# Reading a nanobody interface with an ABM domain

A tryptophan sits on a helix of the target, an ABM domain-containing protein from Thermofilaceae, offering a broad aromatic face to a nanobody (VHH). All structures and binding changes here are computational predictions, and none was observed experimentally.

Target sequence: MYAKTFRYRVEPEKLGEVISLVREMDTRMLSYNVAFRKYTLVRENMGEVEFLEVYLFDGWEDWRKLMEHTRGDEKLEHAWREFESVVKGVFSEDDWEVVGYF

Starting nanobody: DVQLVESGGGLVQAGGSLRVSCAASGRTFSINSMGWFRQAPGKEREFVAAINLRIGATYYADSVKGRFTISRDSAKNTVYLQMNSLKPEDTAVYYCAARERVSPFLSDVEDDYDYWGQGTQVTVSS

The predicted pose of the binder on its target:
């Protein structure tokens, strides 16, 4: 089992808009019928809102299938472009191997 | 069209550092992300790092994470790769690549990149 994570910061006044956009993009990706689980976590950090998005999947082939389905999805691309206009701070993407289950 | 020109390659001792640059020109407003790939003699070209030019998000291959840093200078349409703690296995031609497609995810797949530079040689001596 592996994870892909994304971290970014958002102005507090943009929180509702960002949550709405993330839900829209999640809805698109769930429609692709690729096996994954996703968690979106938030916390306050130094007067800003920090997001952590976690995708969990069995193998990297599942992640590749998810990425392939995003190609040419105009609704996803539109939501992403809007997301880019409201995100603040540094965005990072990281790969993980899951070594423990609870 | 978009033209990419790499520079800054050279010879460096193991454990040393080197910074390579990629200058983009032409229709640069159409570029959404850029990345670095490398090809060692006798091997297939492999992904090194990518950056989203709009929000600055970064993604690294496992073999370089913690040693290499990709960054940008939006004023100059230039992307950098700072390579620290260099090893002989980092010896390769380093290629800059650019991607027009809008995507939530940075890509480590060569076929997703629309434009390629000519490459710059990096040689790490032991």
């Amino acid at each position: 089992m592996y994870a892909k994570t994304f971290r970014y910061r958002v102005e507090p006044e943009k929180l509702g808009e960002v949550i709405s956009l993330v839900r829209e993009m999640d809805t698109r990706m769930l429609s692709y019928n690729v096996a994954f689980r996703k968690y979106t976590l938030v916390r306050e950090n130094m007067g800003e809102v920090e997001f952590l998005e976690v995708y969990l999947f069995d193998g990297w082939e599942d992640w590749r299938k998810l990425m392939e389905h995003t190609r040419g999805d105009e609704k996803l691309e539109h939501a992403w472009r809007e997301f880019e206009s409201v995100v603040k701070g540094v965005f990072s993407e990281d790969d993980w191997e899951v070594v423990g289950y609870f | 069209d978009v033209q990419l020109v790499e520079s800054g390659g050279g010879l460096v001792q193991a454990g040393g550092s080197l910074r390579v640059s990629c200058a983009a020109s032409g229709r640069t407003f159409s570029i959404n992300s850029m990345g670095w790939f490398r090809q060692a003699p006798g091997k297939e070209r492999e992904f090194v790092a990518a950056i989203n030019l709009r929000i600055g998000a970064t993604y690294y291959a496992d073999s370089v994470k913690g040693r290499f840093t990709i960054s940008r200078d939006s004023a100059k349409n230039t992307v950098y790769l700072q390579m620290n703690s260099l090893k002989p296995e980092d010896t390769a031609v380093y290629y800059c690549a650019a991607r027009e497609r809008v995507s939530p995810f940075l890509s480590d797949v060569e076929d997703d990149y629309d434009y390629w530079g000519q490459g710059t040689q990096v040689t790490v001596s032991s």

Numbering runs sequentially along each chain, without an antibody scheme. That tryptophan is target W80, and in the starting model binder I55 (CDR2) and P104 (CDR3) lay against it. CDR2 also ran along target F91 and the strand bearing E93 and D95. CDR3 set F105 among hydrophobic side chains and paired D112 with target R71.

Every swap was in the binder. Each mutant was built on and compared with the running best, initially the starting nanobody.

## Mutant 1: G56M/A57M/Y59E/R101Y

Scoring G56M/A57M/Y59E/R101Y suggested far poorer binding, and no reliable pose emerged. In CDR2, small G56 and A57 had sat by target F91, while Y59 hydrogen-bonded to target D95. In CDR3, R101 had bonded to the backbone of target T70. The methionines may have crowded the loop, and E59 would bring negative charge to an acidic strand.

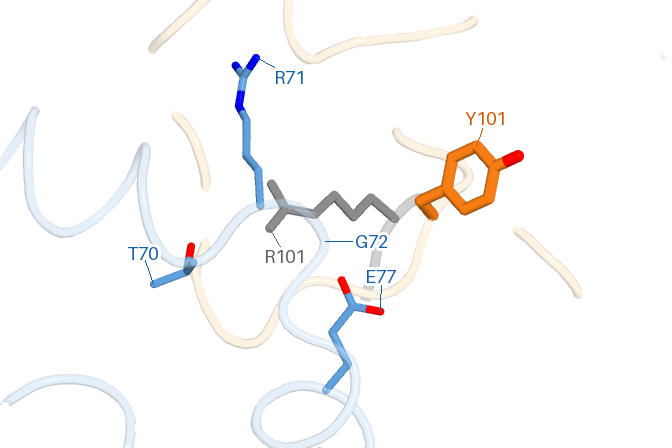
R101Y overlaid on the earlier pose near target T70 and R71, with the old side chain gray, the new one orange and target residues blue. Here and below, any dashes link polar atoms that lie close in one sampled model; the text goes by what most predictions agree on, which may be fewer bonds.

## Mutant 2: N52R/F105W/V109E

With N52R/F105W/V109E, the binder likely ranked far below the running best in predicted binding. N52 had hydrogen-bonded to target E84, F105 had nestled among target F6, M29, Y55, W63 and M67, and CDR3's V109 had grazed target R64. The mutant could not be placed with confidence, so no individual swap could be blamed.

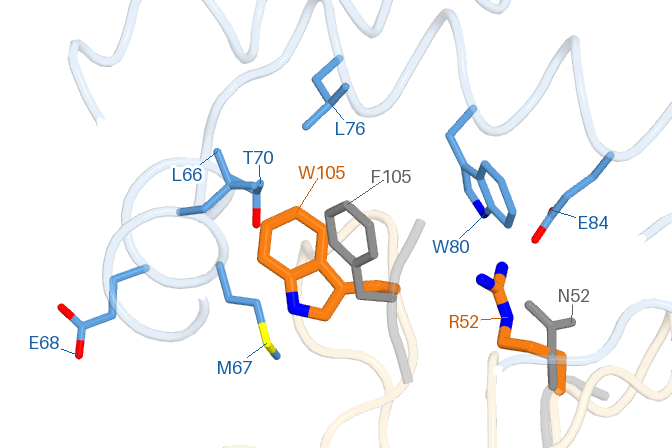
F105W and N52R overlaid on the earlier pose, with target M67, T70, W80 and E84.

## Mutant 3: G56D/A57G/F105W

The modelled interface after G56D/A57G/F105W was plausibly more stable, and this mutant became the running best. W105 kept target F6, M29, W63 and M67, trading target Y55 for T70. D56 and G57 only brushed target F91. The larger indole may fill the hydrophobic pocket better, although it also appeared in mutant 2, so its value seems to depend on the accompanying swaps.

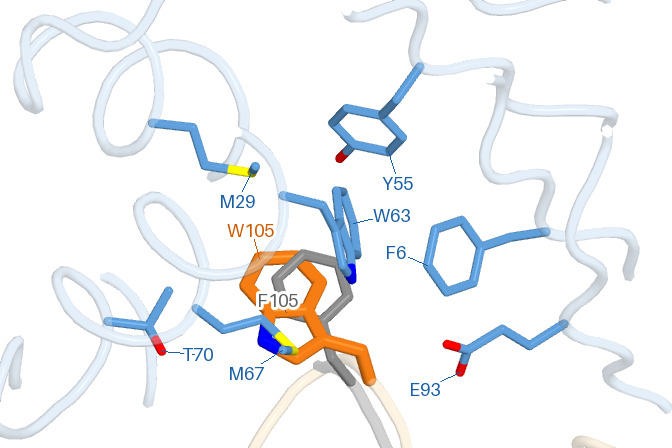
F105W among target F6, M29, Y55, W63, M67 and T70.

## Mutant 4: R101K/S103G/L106V

Here R101K/S103G/L106V sharply lowered predicted binding and left the pose uncertain. R101 had rested against target R71 despite their like charges, S103 had skimmed target W80, and L106 had made a backbone hydrogen bond to target E93. Glycine adds flexibility and valine branches close to the backbone, so these modest swaps may have altered CDR3's shape.

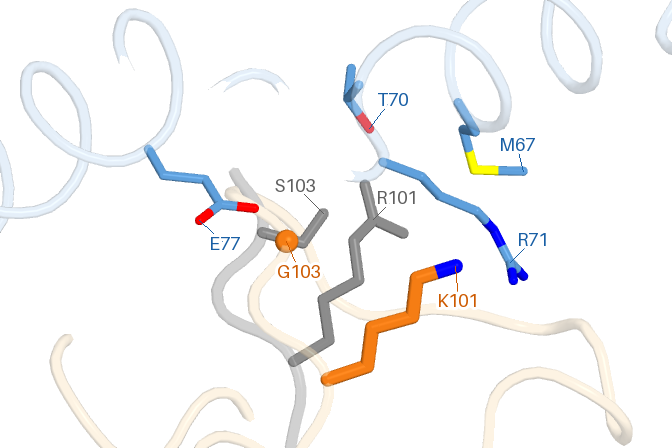
R101K and S103G overlaid on the earlier pose, near target M67, T70, R71 and E77.

## Mutant 5: V102A/S103D/D112E

For V102A/S103D/D112E against the target, the prediction was strongly unfavorable, with no dependable pose. Alanine trimmed a side chain that had touched target R81, and aspartate put charge at a position beside target W80. E112 kept the charge of D112, but its extra length may have suited the salt bridge to target R71 less well.

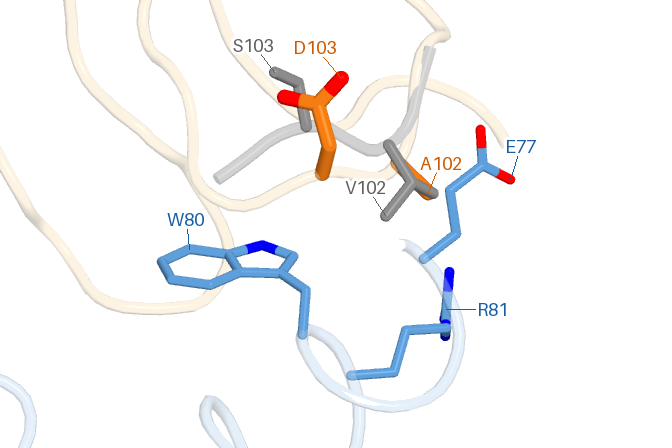
V102A and S103D overlaid on the earlier pose, beside target E77, W80 and R81.

## Mutant 6: T58R/Y59N/D112K

Scoring T58R/Y59N/D112K suggested much weaker binding, and the model settled on no clear arrangement. T58 had paired backbone to backbone with target F91 and E93, and Y59 had hydrogen-bonded to target K4 and D95. Asparagine lacks tyrosine's reach and ring, while K112 would face target R71 with a like charge. Either could have contributed.

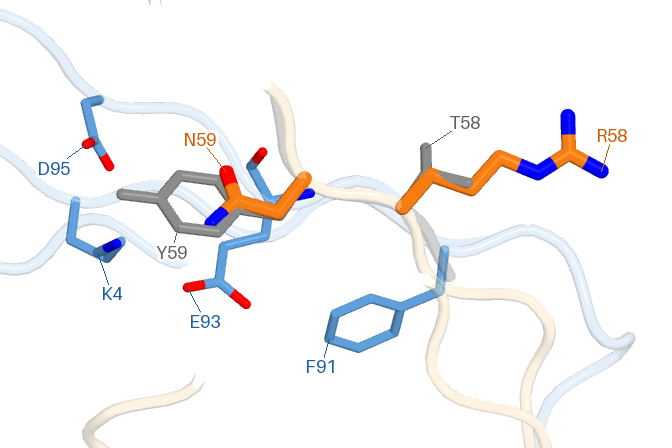
Y59N and T58R overlaid on the earlier pose, with target K4, F91, E93 and D95.

## Mutant 7: G57L/V102Y/P104L

With G57L/V102Y/P104L, predicted binding fell well below the running best, and the pose was unresolved. G57 had lain near target F91, V102 against target R81, and P104 against target L76 and W80. Each replacement was larger, and losing proline also frees the backbone, so crowding and a looser CDR3 are both possible causes.

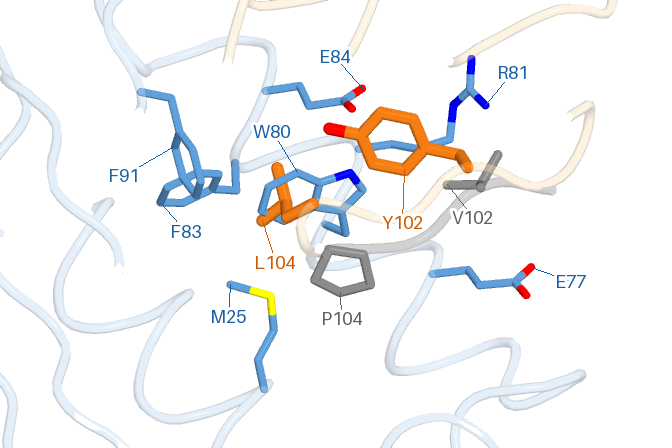
V102Y and P104L overlaid on the earlier pose, near target E77, W80 and R81.

## Mutant 8: I55L/D56G/R99T

The computed interface after I55L/D56G/R99T was plausibly less stable. L55 retained isoleucine's contacts with target W80, E84 and F91, position 56 still only grazed F91, and CDR3 position 99 had no lasting contact either way. T58 lost its backbone bonds to target F91 and E93, while G57 gained one to F91. Binder R101 bonded to the backbone of target M67, and V102 reached target E77. These mixed changes do not clearly explain the decline.

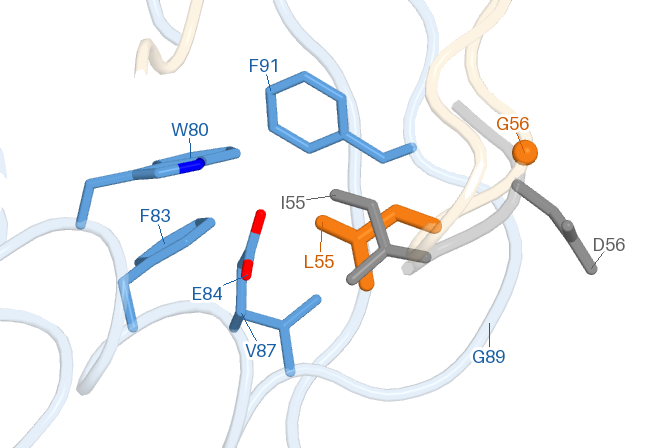
I55L and D56G beside target W80, E84, G89 and F91.

## Mutant 9: I55A/D56E/G57L

Here I55A/D56E/G57L greatly reduced predicted binding, with no trustworthy placement. I55 had spanned target W80, E84 and F91, a surface that alanine is probably too short to cover. Positions 56 and 57, both lightly touching F91, grew at the same time and may have added crowding.

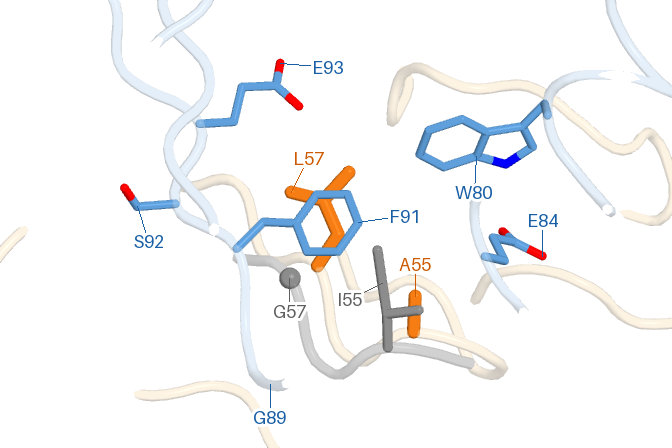
I55A and G57L near target W80, E84, F91 and E93.

## Mutant 10: D56N/Y59K/L106Y

For D56N/Y59K/L106Y, the forecast was highly unfavorable and the pose doubtful. D56 had been marginal to target F91, while Y59 and L106 had both engaged the strand at target E93. Lysine might seem suited to target E93 and D95, but it gives up the ring and would approach target K4. The accompanying swaps leave that explanation unproven.

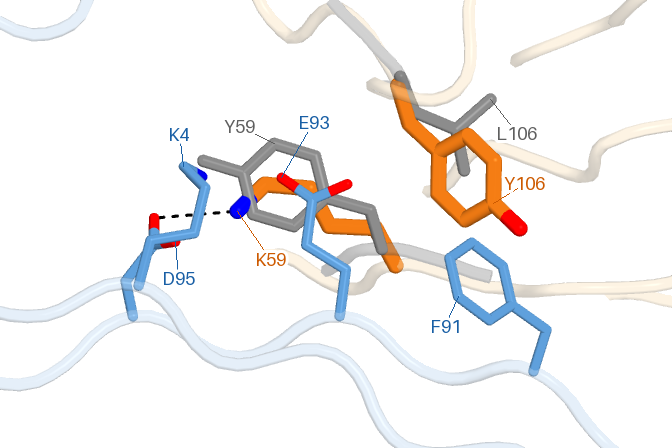
Y59K and L106Y with target K4, F91, E93 and D95.

## Mutant 11: L53W/I55S/W105F/V109E

Scoring L53W/I55S/W105F/V109E suggested a steep loss of binding, without a credible pose. Neither L53 in CDR2 nor V109 had held a steady contact. The other swaps shrank side chains at hydrophobic surfaces: I55 at target W80 and F91, and W105 in the pocket. Phenylalanine had occupied that pocket at the start, making polar S55 the likelier suspect of the two.

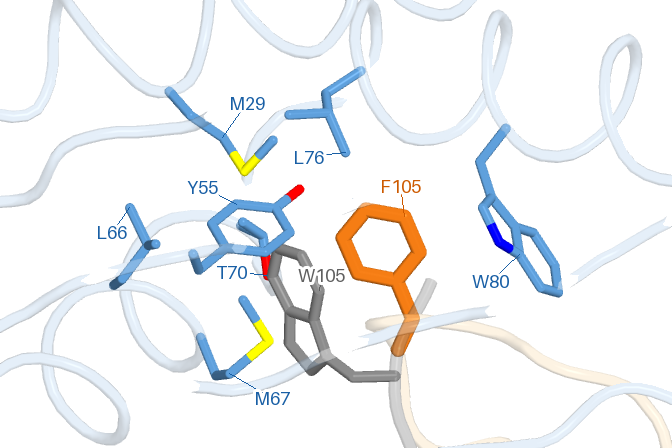
W105F among target M29, Y55, M67, T70 and W80.

## Mutant 12: N52R/I55L/S103L/V109E

With N52R/I55L/S103L/V109E, the binder likely ranked above the running best in predicted binding, and it took that place. N52 had only skimmed target W80 and E84, whereas R52 lay against target F91 and formed a salt bridge with target E93. L55 added target K88 to its contacts, L103 met target T70, and E109 lightly approached target R64 and R71.

Binder T58 lost its backbone pairing, but D56 gained a backbone bond to target G89 and contact with V90. The new salt bridge and closer loop fit may explain the gain. N52R, I55L and V109E had all appeared in poorer mutants, so context evidently mattered.

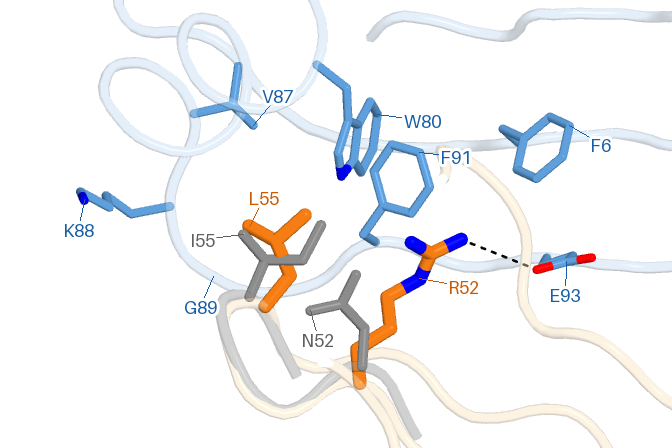
I55L and N52R with target W80, K88, F91 and E93.

## Mutant 13: R54N/G57N/L103Y/L106P

The predicted interface after R54N/G57N/L103Y/L106P was plausibly far less stable, and its geometry was uncertain. In CDR2, R54 had leaned on target E84 and G57 had brushed F91. In CDR3, L103 had touched target T70 and L106 had bonded through its backbone to E93. Proline lacks an amide hydrogen and restricts the backbone, which may have disturbed that bond.

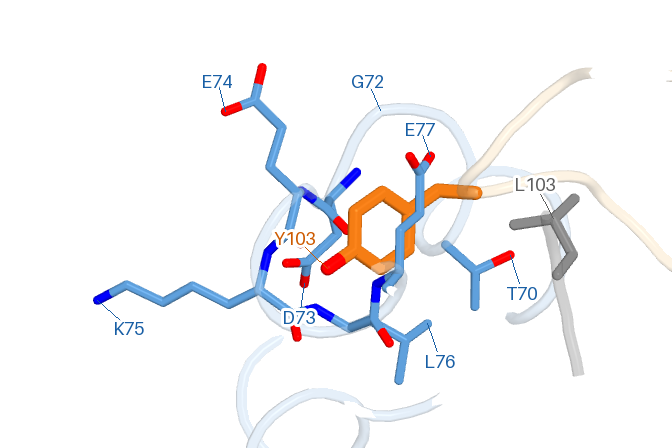
L103Y overlaid on the earlier pose, near target T70, L76 and E77.

## Mutant 14: F29S/T58M/R99T

Here F29S/T58M/R99T raised predicted binding, giving a new running best. Binder positions 29 (CDR1) and 99 made no steady contact before or after, and M58, like T58, only grazed target E93. Elsewhere, V102 gained target E77, but R101 lost a salt bridge to E77 and L103 left target T70. Binder R54 and R101 also neared the like charges of target R81 and R71. The contacts do not explain the gain, though an indirect effect on loop shape is possible.

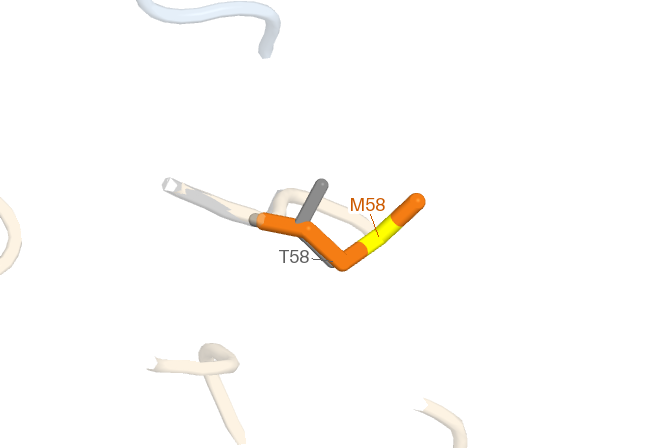
T58M, with no target residue close enough to be drawn.

## Mutant 15: R101N/E109G/D112N

For R101N/E109G/D112N, the computed effect on binding was strongly unfavorable. N101 touched target R71 without arginine's like charge, but the salt bridges from E109 and D112 to R71 both vanished. G109 made no lasting contact, and N112 made only a backbone hydrogen bond. Losing the charge pairs probably outweighed the new contacts of binder V102 and L103 around target W80.

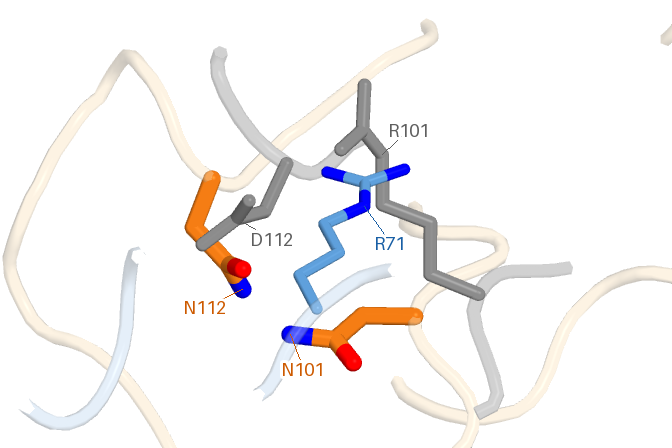
R101N and D112N beside target R71.

## Mutant 16: L55M/D56Y/L106F/D112G

Scoring L55M/D56Y/L106F/D112G suggested much poorer binding. M55 exchanged target K88 for V87, Y56 lost the backbone bond to target G89, and G112 gave up the salt bridge to target R71. Binder Y59 also lost its packing against target D95. F106 added contact with target E93, and L103 reached target T70, L76 and E77, but extra packing apparently could not replace the lost polar bonds.

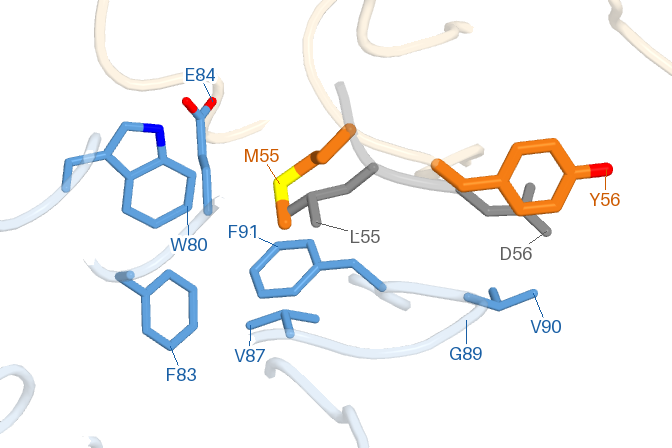
L55M and D56Y near target W80, V87, G89, V90 and F91.

## Mutant 17: D56S/P104F/L106R

With D56S/P104F/L106R, the binder was expected to rank far beneath the running best, and no firm pose was found. D56 had paired with the backbone of target G89 and F91, P104 had rested on target W80, and L106 had bonded to target E93. Backbone bonds can survive a swap, but replacing proline with a bulky ring may have reshaped CDR3.

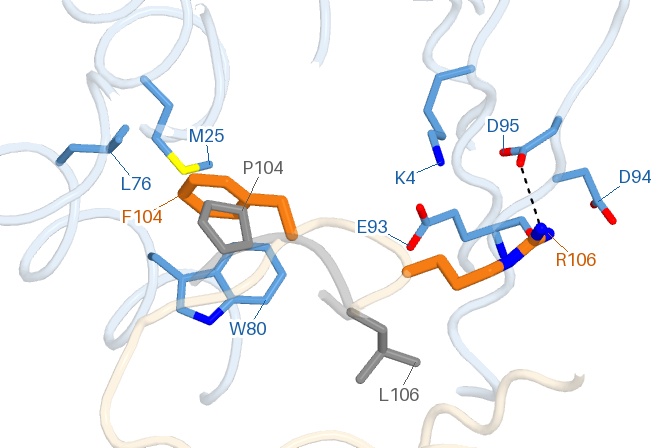
P104F and L106R with target K4, L76, W80, E93 and D95.

## Mutant 18: L55G/V102A/D112Y

The modelled interface after L55G/V102A/D112Y was plausibly much less stable, with no convincing pose. L55 had covered target W80, E84, K88 and F91, and V102 had met target E77, W80 and R81. The swaps stripped hydrophobic bulk from around W80 and removed a charge partner of target R71, any of which could have mattered.

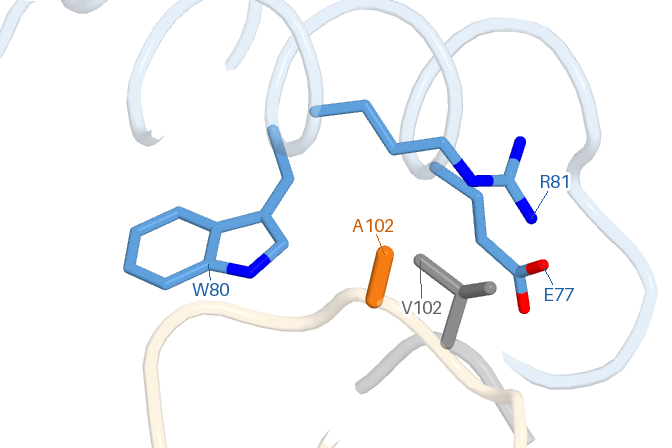
V102A beside target E77, W80 and R81.

## The final design

Mutant 14 was the best overall, with a confidently modelled interface and far better predicted binding than the start. It carried G56D/A57G/F105W, N52R/I55L/S103L/V109E and F29S/T58M/R99T.

Final nanobody: DVQLVESGGGLVQAGGSLRVSCAASGRTSSINSMGWFRQAPGKEREFVAAIRLRLDGMYYADSVKGRFTISRDSAKNTVYLQMNSLKPEDTAVYYCAATERVLPWLSDEEDDYDYWGQGTQVTVSS

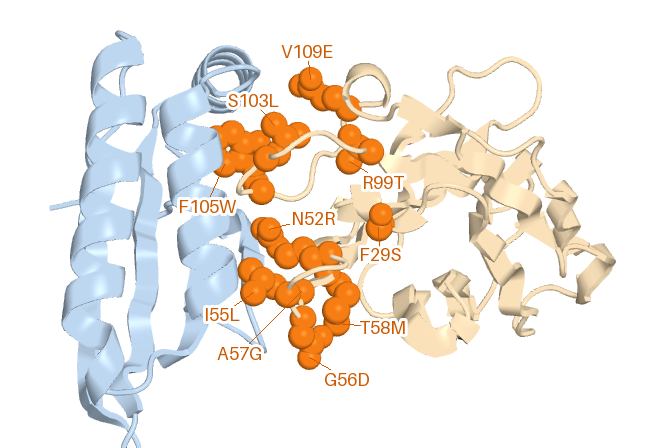
The whole final complex, with the target pale blue, the binder pale orange and side chains that differ from the start as orange spheres.

## What this target wants from a binder

No swap was tested alone, so these preferences are inferences. The predictions favor hydrophobic cover for target W80 and F91, from a branched side chain such as leucine at binder 55, supported by V102 and P104. They favor an aromatic at binder 105, tryptophan in the best design, for the pocket of target F6, M29, W63 and M67.

Around that core, they favor acidic D112 and E109 facing target R71, R52 pairing with target E93, and Y59 reaching target D95. Backbone bonds from binder D56 to target G89 and F91, and from L106 to E93, complete the fit.

The changes to avoid, on these predictions, are shrinking binder 55, putting a bulky residue at 57 and removing the charge at 112. Every mutant that replaced Y59, R101, V102, P104, L106 or D112 fared much worse, even with conservative replacements, so those residues are best retained.